Binder design against an aminoglycoside phosphotransferase domain-containing protein

The surface covered by the binder was a mostly helical, aspartate-rich patch, broken by loops and a few nonpolar side chains. It belonged to an aminoglycoside phosphotransferase domain-containing protein from the fungal order Eurotiales, and the sequence used may be one domain of that protein.

Target sequence: MDYIDGEPLDGCWGDLSDEQKLDIAKQTAQMIIEMQSIKLLEPGPIGGGPCRGRFFTHYSVGPFKDVSEFEGWFNHKPSPFKFTQFVLTHQDISPRNLILDRTGLVWLVDWADAGSYPPAFEAAALWSQSQFVDFNDMVLSLLPRYPLEEQQLDSIGYGLSIAALA

Starting minibinder, 76 residues: MKELLRRLLEAIYKIPNPEQRRRSAEYAREAMRTDDKAEISAIVTEMKLILWSVKDQGVKAGIFKWVRQVEWGLAA

A model of the two together, with the target as the first chain:
């Protein structure tokens, strides 16, 4: 595995200046915007196979044959999801997966959960994390937002988190 | 909306640093005095500049739980 000469942000975030923190959030937001410019036709990992990540539990689910089946995984409530686009999504953006190199550039690593998912998935995954909430909010403040989808995904993510602890 | 802002104000009172607490509470009370969603949004944006620098992670997490609820309510 190629190494990046730098430090994971989860080890240094608290020591950074406000200016450094904002710059890192801008770089992270720009990465997300660039990823979301990559439009994809079907949900799931780029190479195929079962979906992974926060909204699929730790057991992986799928693959799904079409968008309708993918929506069916989430739709157990009176207000069902309608997903109209899929974009390149990391699903696990957090300070532990961001390396700050010596020149001040930020590098995103650990693409294990990455794939094609609705744009709201990245935002929902970010803010559902309870650590580094200032980082999460700074990044989210710089992104297009999908409040209804994010709120629905938050409810699902919380429920799955509680079930995993049982 | 006013109930969500009241919850946010309660979370703000847990901020250990007295200047951060005082300034953030002033913003929350200002937001509660208007029904204009655009004014509330602008006030919350200014408040977040202070809230981002709160050092206590547990207090910060509790505060941003209510910030998120307020922001979702403003979008509805």
């Amino acid at each position: 595995m190629d190494y990046i000469d730098g430090e994971p942000l989860d080890g240094c975030w608290g020591d950074l200046s406000d200016e450094q923190k904002l710059d890192i959030a801008k770089q992270t937001a720009q990465m997300i915007i660039e990823m979301q410019s990559i439009k994809l036709l079907e949900p799931g990992p780029i190479g195929g196979g079962p979906c992974r990540g926060r909204f699929f539990t730790h057991y992986s689910v799928g693959p799904f044959k079409d968008v309708s089946e993918f929506e069916g995984w989430f739709n157990h409530k009176p207000s069902p999801f309608k997903f109209t686009q899929f974009v390149l999504t990391h699903q696990d953006i957090s300070p532990r997966n961001l390396i700050l190199d010596r020149t001040g550039l930020v590098w995103l690593v650990d693409w294990a959960d990455a794939g094609s998912y609705p744009p709201a998935f990245e935002a929902a995954a970010l803010w559902s994390q309870s650590q580094f909430v200032d980082f999460n909010d700074m990044v989210l403040s710089l992104l297009p937002r999908y409040p209804l989808e994010e709120q629905q995904l938050d409810s699902i993510g919380y429920g799955l988190s509680i079930a995993a602890l049982a | 909306m006013k109930e969500l802002l009241r919850r946010l104000l309660e979370a703000i009172y847990k901020i250990p640093n007295p200047e951060q607490r005082r300034r953030s509470a002033e913003y929350a009370r200002e937001a509660m005095r208007t029904d204009d969603k655009a004014e509330i949004s602008a006030i919350v944006t200014e408040m977040k500049l202070i809230l981002w620098s709160v050092k206590d992670q547990g207090v910060k997490a509790g505060i941003f739980k209510w910030v998120r609820q307020v922001e979702w309510g403003l979008a509805a």

All structures here were predicted, and every outcome was judged from a computed interface rather than a measurement. Each round made changes to the reference, meaning the best binder up to that point.

At the start, the binder's third helix presented K48 and W52 to the target stretch from D134 to S141. Its fourth helix laid K60 and F64 against target V133, R68 against W127 and D137, and W72 and A75 near P147.

Round 1 introduced Q57N and A75F, which were predicted to be beneficial. Position 57 had no stable contact with either side chain. A75 had touched only target P147, whereas phenylalanine also reached R145. Wider coverage was a plausible source of the gain, although the two changes were not separated. Both entered the reference.

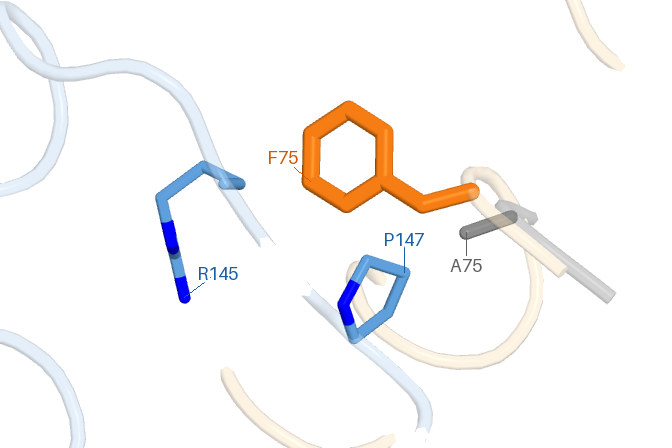
A75F beside target R145 and P147, with the old side chain gray, the new one orange and target residues blue. Each close-up shows one of several predicted models, with close polar atoms joined by dashes; the text follows the consensus of the predictions, so the two can differ.

In round 2, W52R with F64M was computed to be strongly unfavorable. W52 had rested on target M138 and hydrogen-bonded to D137, while F64 lay against V133 and D137. The model could not place the variant reliably, so its contacts were unknown. Losing two rigid rings to flexible chains may have loosened the fit.

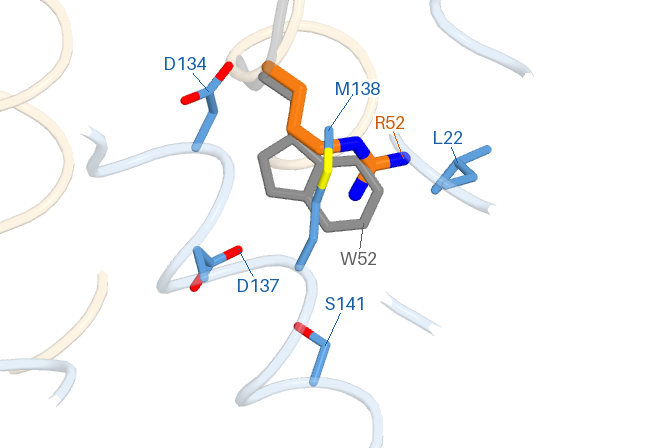
W52R overlaid on the reference pose, near target D134, D137 and M138.

Round 3 tried W52F and F64R, and the design was far less likely to bind, by the model. Phenylalanine kept a ring at 52 but lacked the NH that tryptophan offered target D137. Arginine at 64 brought charge to a contact with nonpolar V133. Either could have explained why no dependable pose emerged.

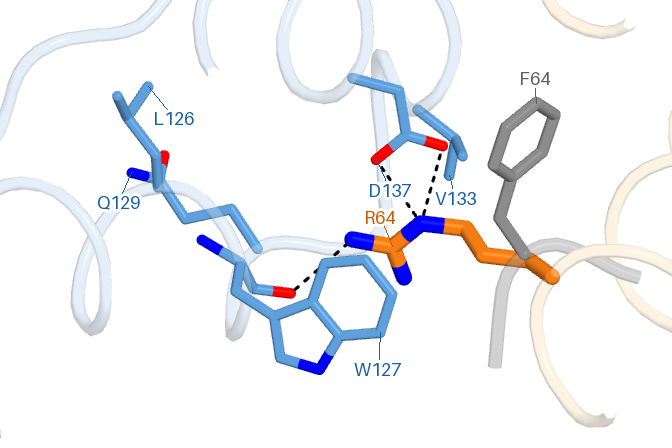
F64R with target W127, V133 and D137.

F64H and W72Y, in round 4, were predicted to diminish binding sharply. W72 had spanned target P147, E150, Q151 and D154, with a hydrogen bond to E150, and F64 had covered V133. Both replacements were aromatic but smaller and more polar. The variant's position was uncertain, suggesting that aromatic character alone was insufficient at one or both sites.

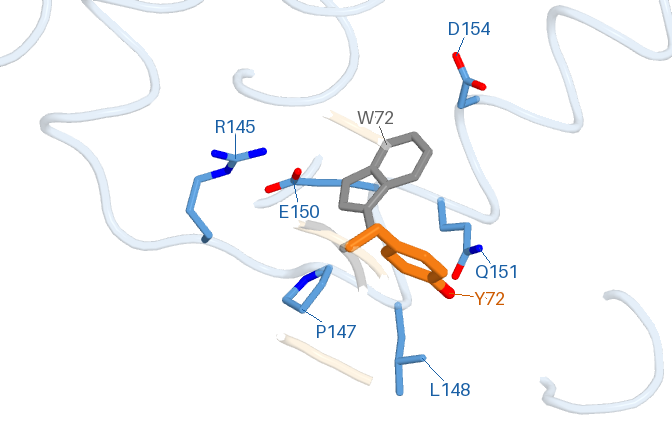
W72Y overlaid on the reference pose, near target P147, E150, Q151 and D154.

Round 5 paired E71L with F75L and was predicted to be highly deleterious. E71 had sat close to target D137, a like charge, so removing it might have been expected to help. F75 had covered R145 and P147, and leucine offered less surface. With no trustworthy pose, the contacts could not say which change was responsible.

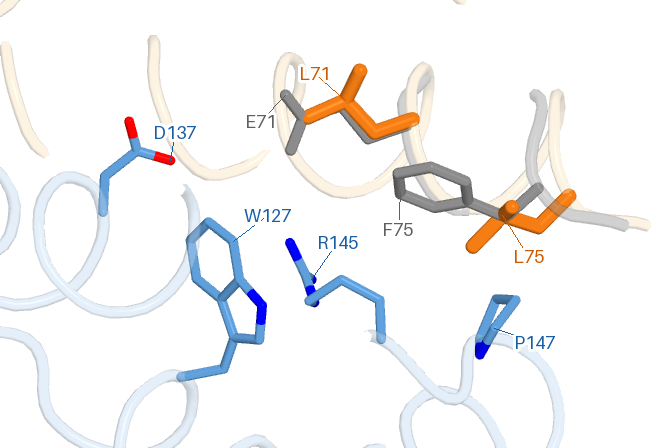
F75L and E71L overlaid on the reference pose, near target D137, R145 and P147.

Round 6 combined Q69R with F75L, which was predicted to boost binding greatly. Q69 had made no lasting contact, but arginine formed a salt bridge with target D154. L75 still rested on R145 and P147. Elsewhere, binder N57 gained a hydrogen bond to the backbone of target S130, and K60 stopped packing against D134 while keeping their salt bridge. The new charge pair was the likeliest contributor, and leucine's presence here cast suspicion on E71L in the previous round. This became the reference.

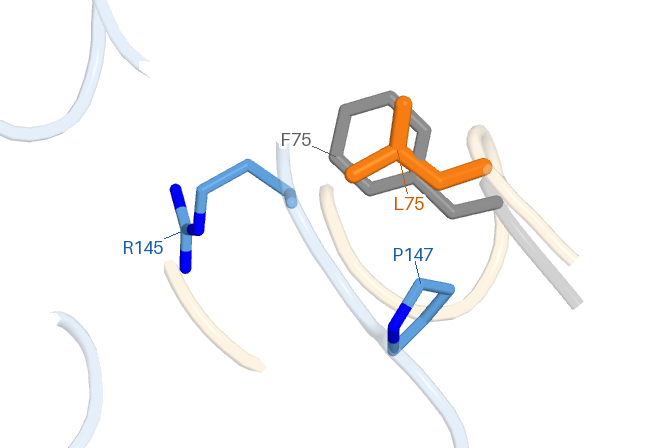
F75L beside target R145 and P147.

The changes in round 7, K60V and E71H, were computed to be very unfavorable. K60 had lain along target V133 and paired its charge with D134. Valine was too short and uncharged to do both jobs, while histidine removed the acid near D137. The binder no longer settled convincingly, perhaps for want of that salt bridge.

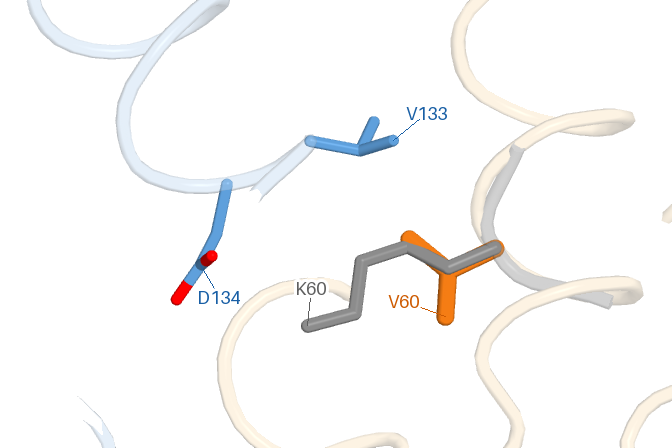
K60V overlaid on the reference pose, near target V133 and D134.

With R68F and W72M, round 8 gave a design that the model found much less likely to bind. Both original residues had leaned on target W127, and W72 also covered the patch from P147 to D154. The replacements gave up a positive charge on an acidic surface and the hydrogen bond to E150. No credible pose remained.

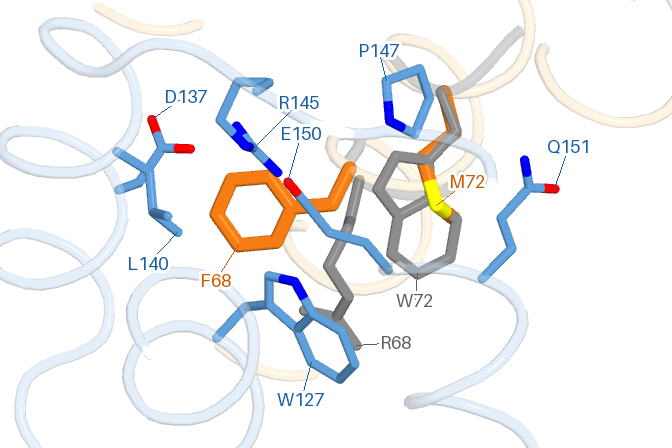
W72M and R68F overlaid on the reference pose, near target W127, P147 and E150.

Round 9 made A61E and W72Y, a pair predicted to be severely deleterious. A61 had only grazed target V133, and glutamate added bulk and negative charge near an already acidic region. Tyrosine again replaced the broad tryptophan ring. The pose was unreliable, and both tyrosine variants had now fared badly, though each carried a second change.

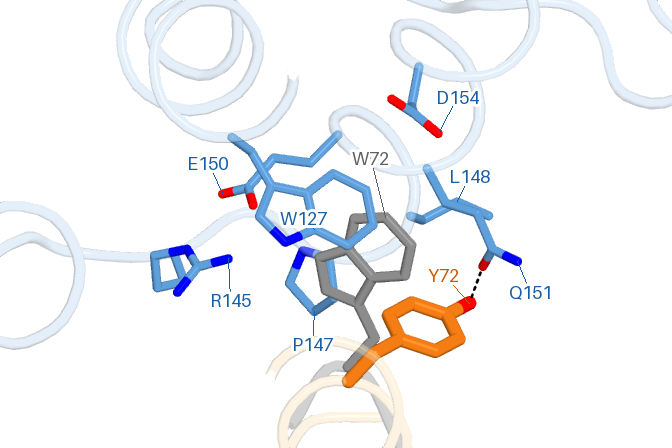
W72Y with target W127, P147, E150, Q151 and D154.

In round 10, F64L and E71M were predicted to diminish binding substantially. Leucine preserved hydrophobicity where F64 had met target V133 and D137, but not the flat face. Methionine removed the apparent repulsion between E71 and D137. The binding mode became uncertain, and the contacts did not reveal whether one change or both caused this.

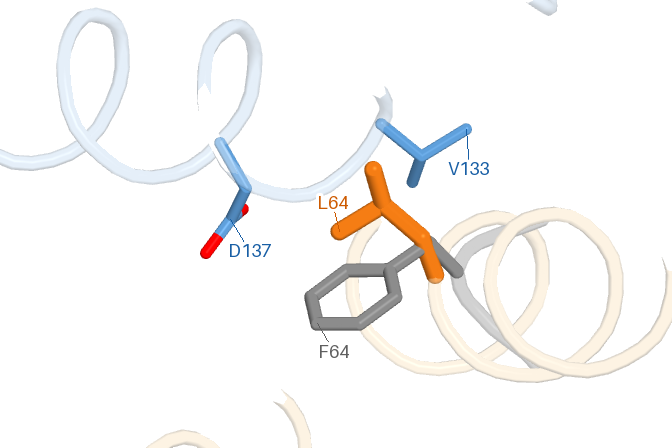
F64L overlaid on the reference pose, near target V133 and D137.

Round 11 brought R29E, S53K and L75M, and the result was more likely to bind, by the model. S53 had lacked a regular partner, whereas lysine reached target D18 and formed a salt bridge. M75 kept leucine's contacts with R145 and P147. Position 29, in the second helix, stayed out of the interface. The added bridge offered the simplest explanation, but was not tested alone. All three changes were carried forward.

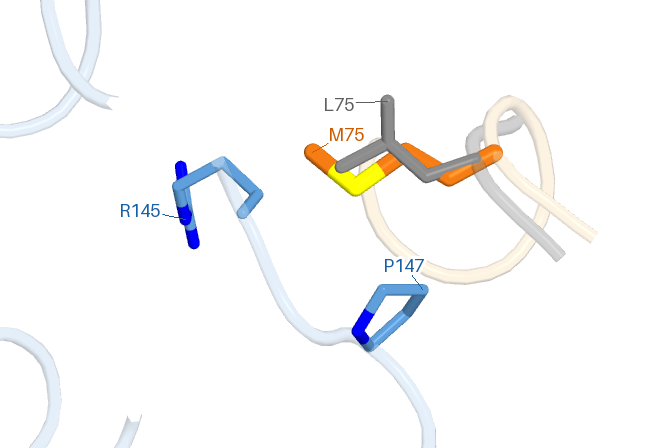
L75M beside target R145 and P147.

K48R with R68I was computed to be markedly unfavorable in round 12. K48 had formed a salt bridge with target D137 and a hydrogen bond with S141. R68 rested on W127 and, in this reference, paired with D154. Isoleucine could not sustain that pairing, and arginine at 48 kept the charge but altered its geometry. The variant had no well-defined placement.

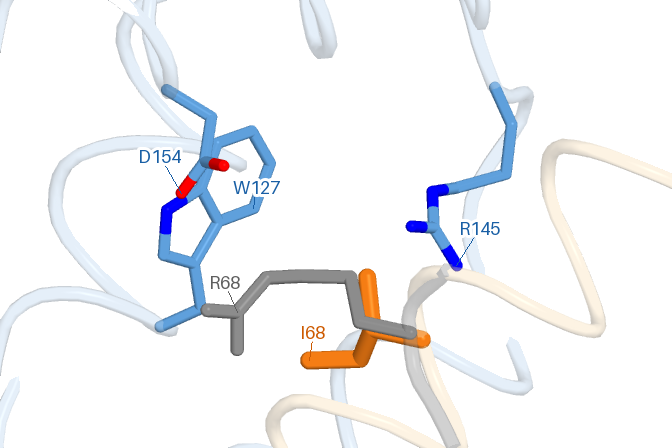
R68I overlaid on the reference pose, near target W127, R145 and D154.

Round 13 tested W72T and M75V, which left the design far less likely to bind in the model. The original side chains had met target P147 together, with W72 extending to W127 and D154. Two short, branched residues probably left this area uncovered, and they also suit helices less well. The pose could not be trusted.

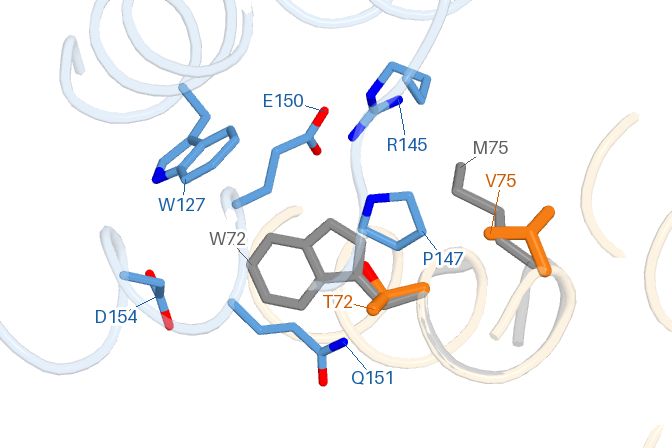
W72T and M75V overlaid on the reference pose, near target R145, P147 and E150.

For round 14, K60L and W72R were predicted to be strongly deleterious. Leucine might still have touched target V133, but could not replace the K60 salt bridge to D134. Arginine looked complementary to E150 and D154, yet lacked the wide ring of W72. No clear pose was found, so any new charge pairing apparently failed to compensate.

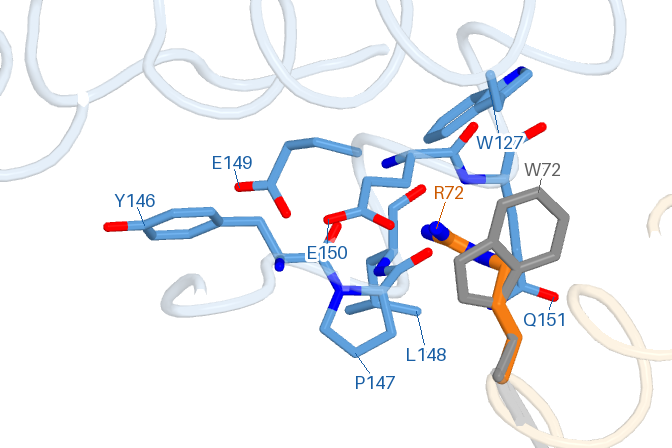
W72R overlaid on the reference pose, near target W127, P147, E150 and Q151.

The round 15 changes, K48R, K53M and R68Q, were predicted to diminish binding heavily. The original residues had formed salt bridges with target D137, D18 and D154, respectively. Two of those positions became neutral, which may have cost too much attraction to the acidic surface. The model could not locate the binder with confidence.

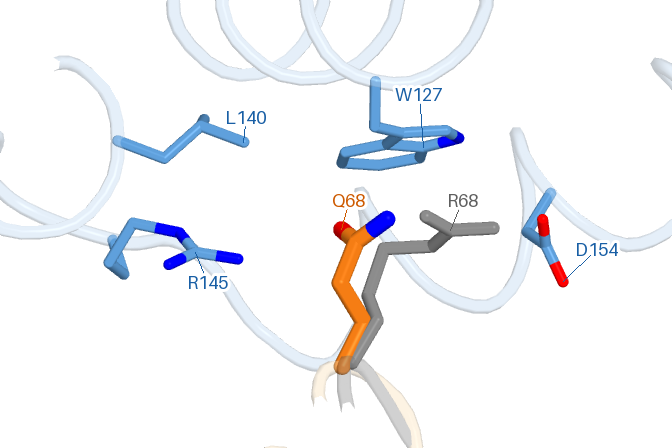
R68Q overlaid on the reference pose, near target W127, R145 and D154.

Round 16 put in K53N and F64V, and the outcome was computed to be very unfavorable. Asparagine lacked the reach and charge with which K53 had met target D18, and valine offered V133 and D137 much less surface than F64. The pose was doubtful. Since earlier references had docked without lysine at 53, F64V was the stronger suspect.

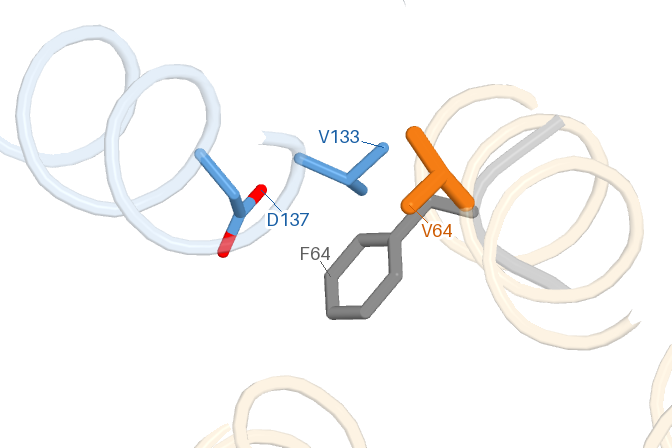
F64V overlaid on the reference pose, near target V133 and D137.

After K48A and W72F in round 17, the binder was much less likely to bind, by the model. Alanine removed the group that had engaged target D137 and S141. Phenylalanine retained a ring at 72 but could not donate a hydrogen bond to E150. Weakening two separate sites plausibly explained the lack of a firm pose.

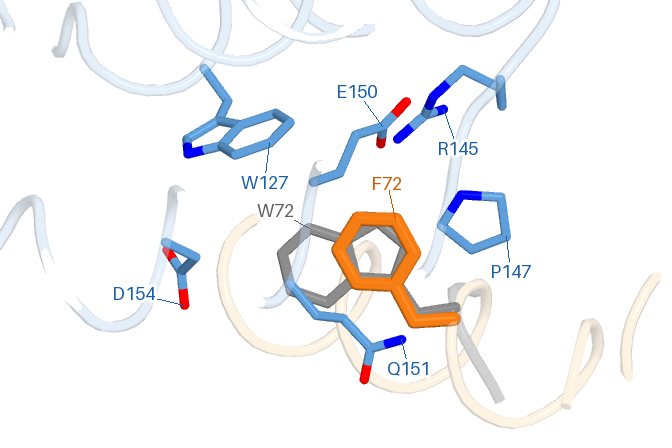
W72F overlaid on the reference pose, near target W127, P147 and E150.

Round 18 exchanged two tryptophans through W52N and W72K, with a large deleterious effect predicted. W52 had packed against target D134 and M138, and W72 against the patch around P147. Both replacements could donate hydrogen bonds, but neither could cover comparable area. The variant's placement was unresolved.

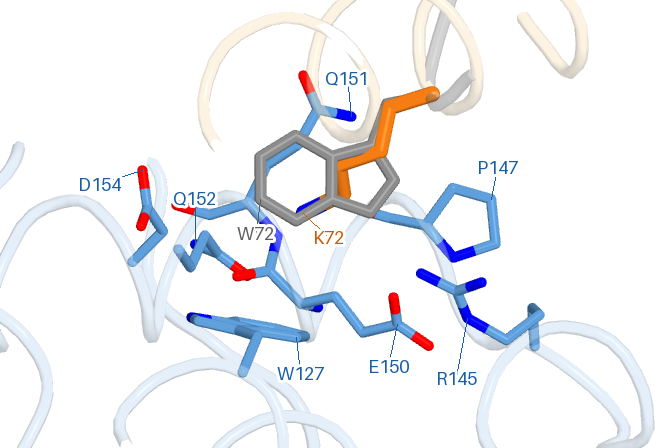
W72K overlaid on the reference pose, near target W127, P147, E150 and D154.

The best design overall was the reference from round 11, carrying R29E, S53K, Q57N, Q69R and A75M relative to the start. Its interface was modelled with confidence, and it was predicted to be far more likely to bind than the starting design.

Final sequence: MKELLRRLLEAIYKIPNPEQRRRSAEYAEEAMRTDDKAEISAIVTEMKLILWKVKDNGVKAGIFKWVRRVEWGLMA

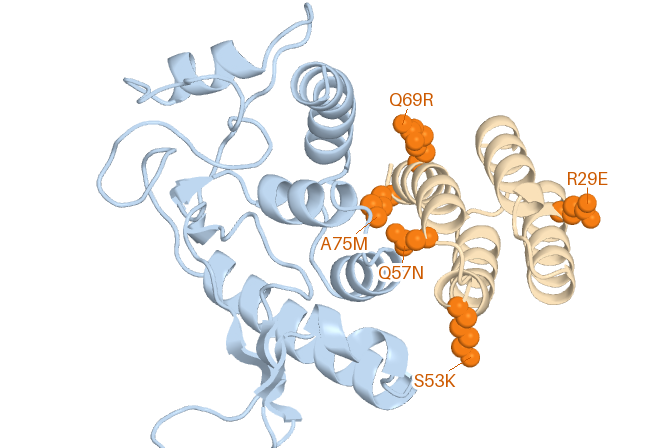
The final complex, with the target pale blue, the binder pale orange and side chains that differ from the start as orange spheres.

The predictions favored three aromatic anchors on the binder: W52 against target M138 and D137, F64 against V133, and W72 across W127, P147 and E150 to D154. Both tryptophans combined broad packing with a hydrogen bond to an acid. Every variant that replaced an anchor fared much worse, although always with another change present.

Around these, the model favored long, positive side chains facing the target's aspartates: K48 for D137, K53 for D18, K60 for D134, and R68 and R69 for D154. Binder N57 hydrogen-bonded to the target backbone at S130 and Q131, and position 75 accommodated phenylalanine, leucine or methionine over R145 and P147. The predictions argued against shrinking the anchors, trading them for charges or neutralizing salt bridges. They also gave no support to replacing E71, despite its nearby like charge. The improved designs kept the existing core and added contacts from positions that had contributed little.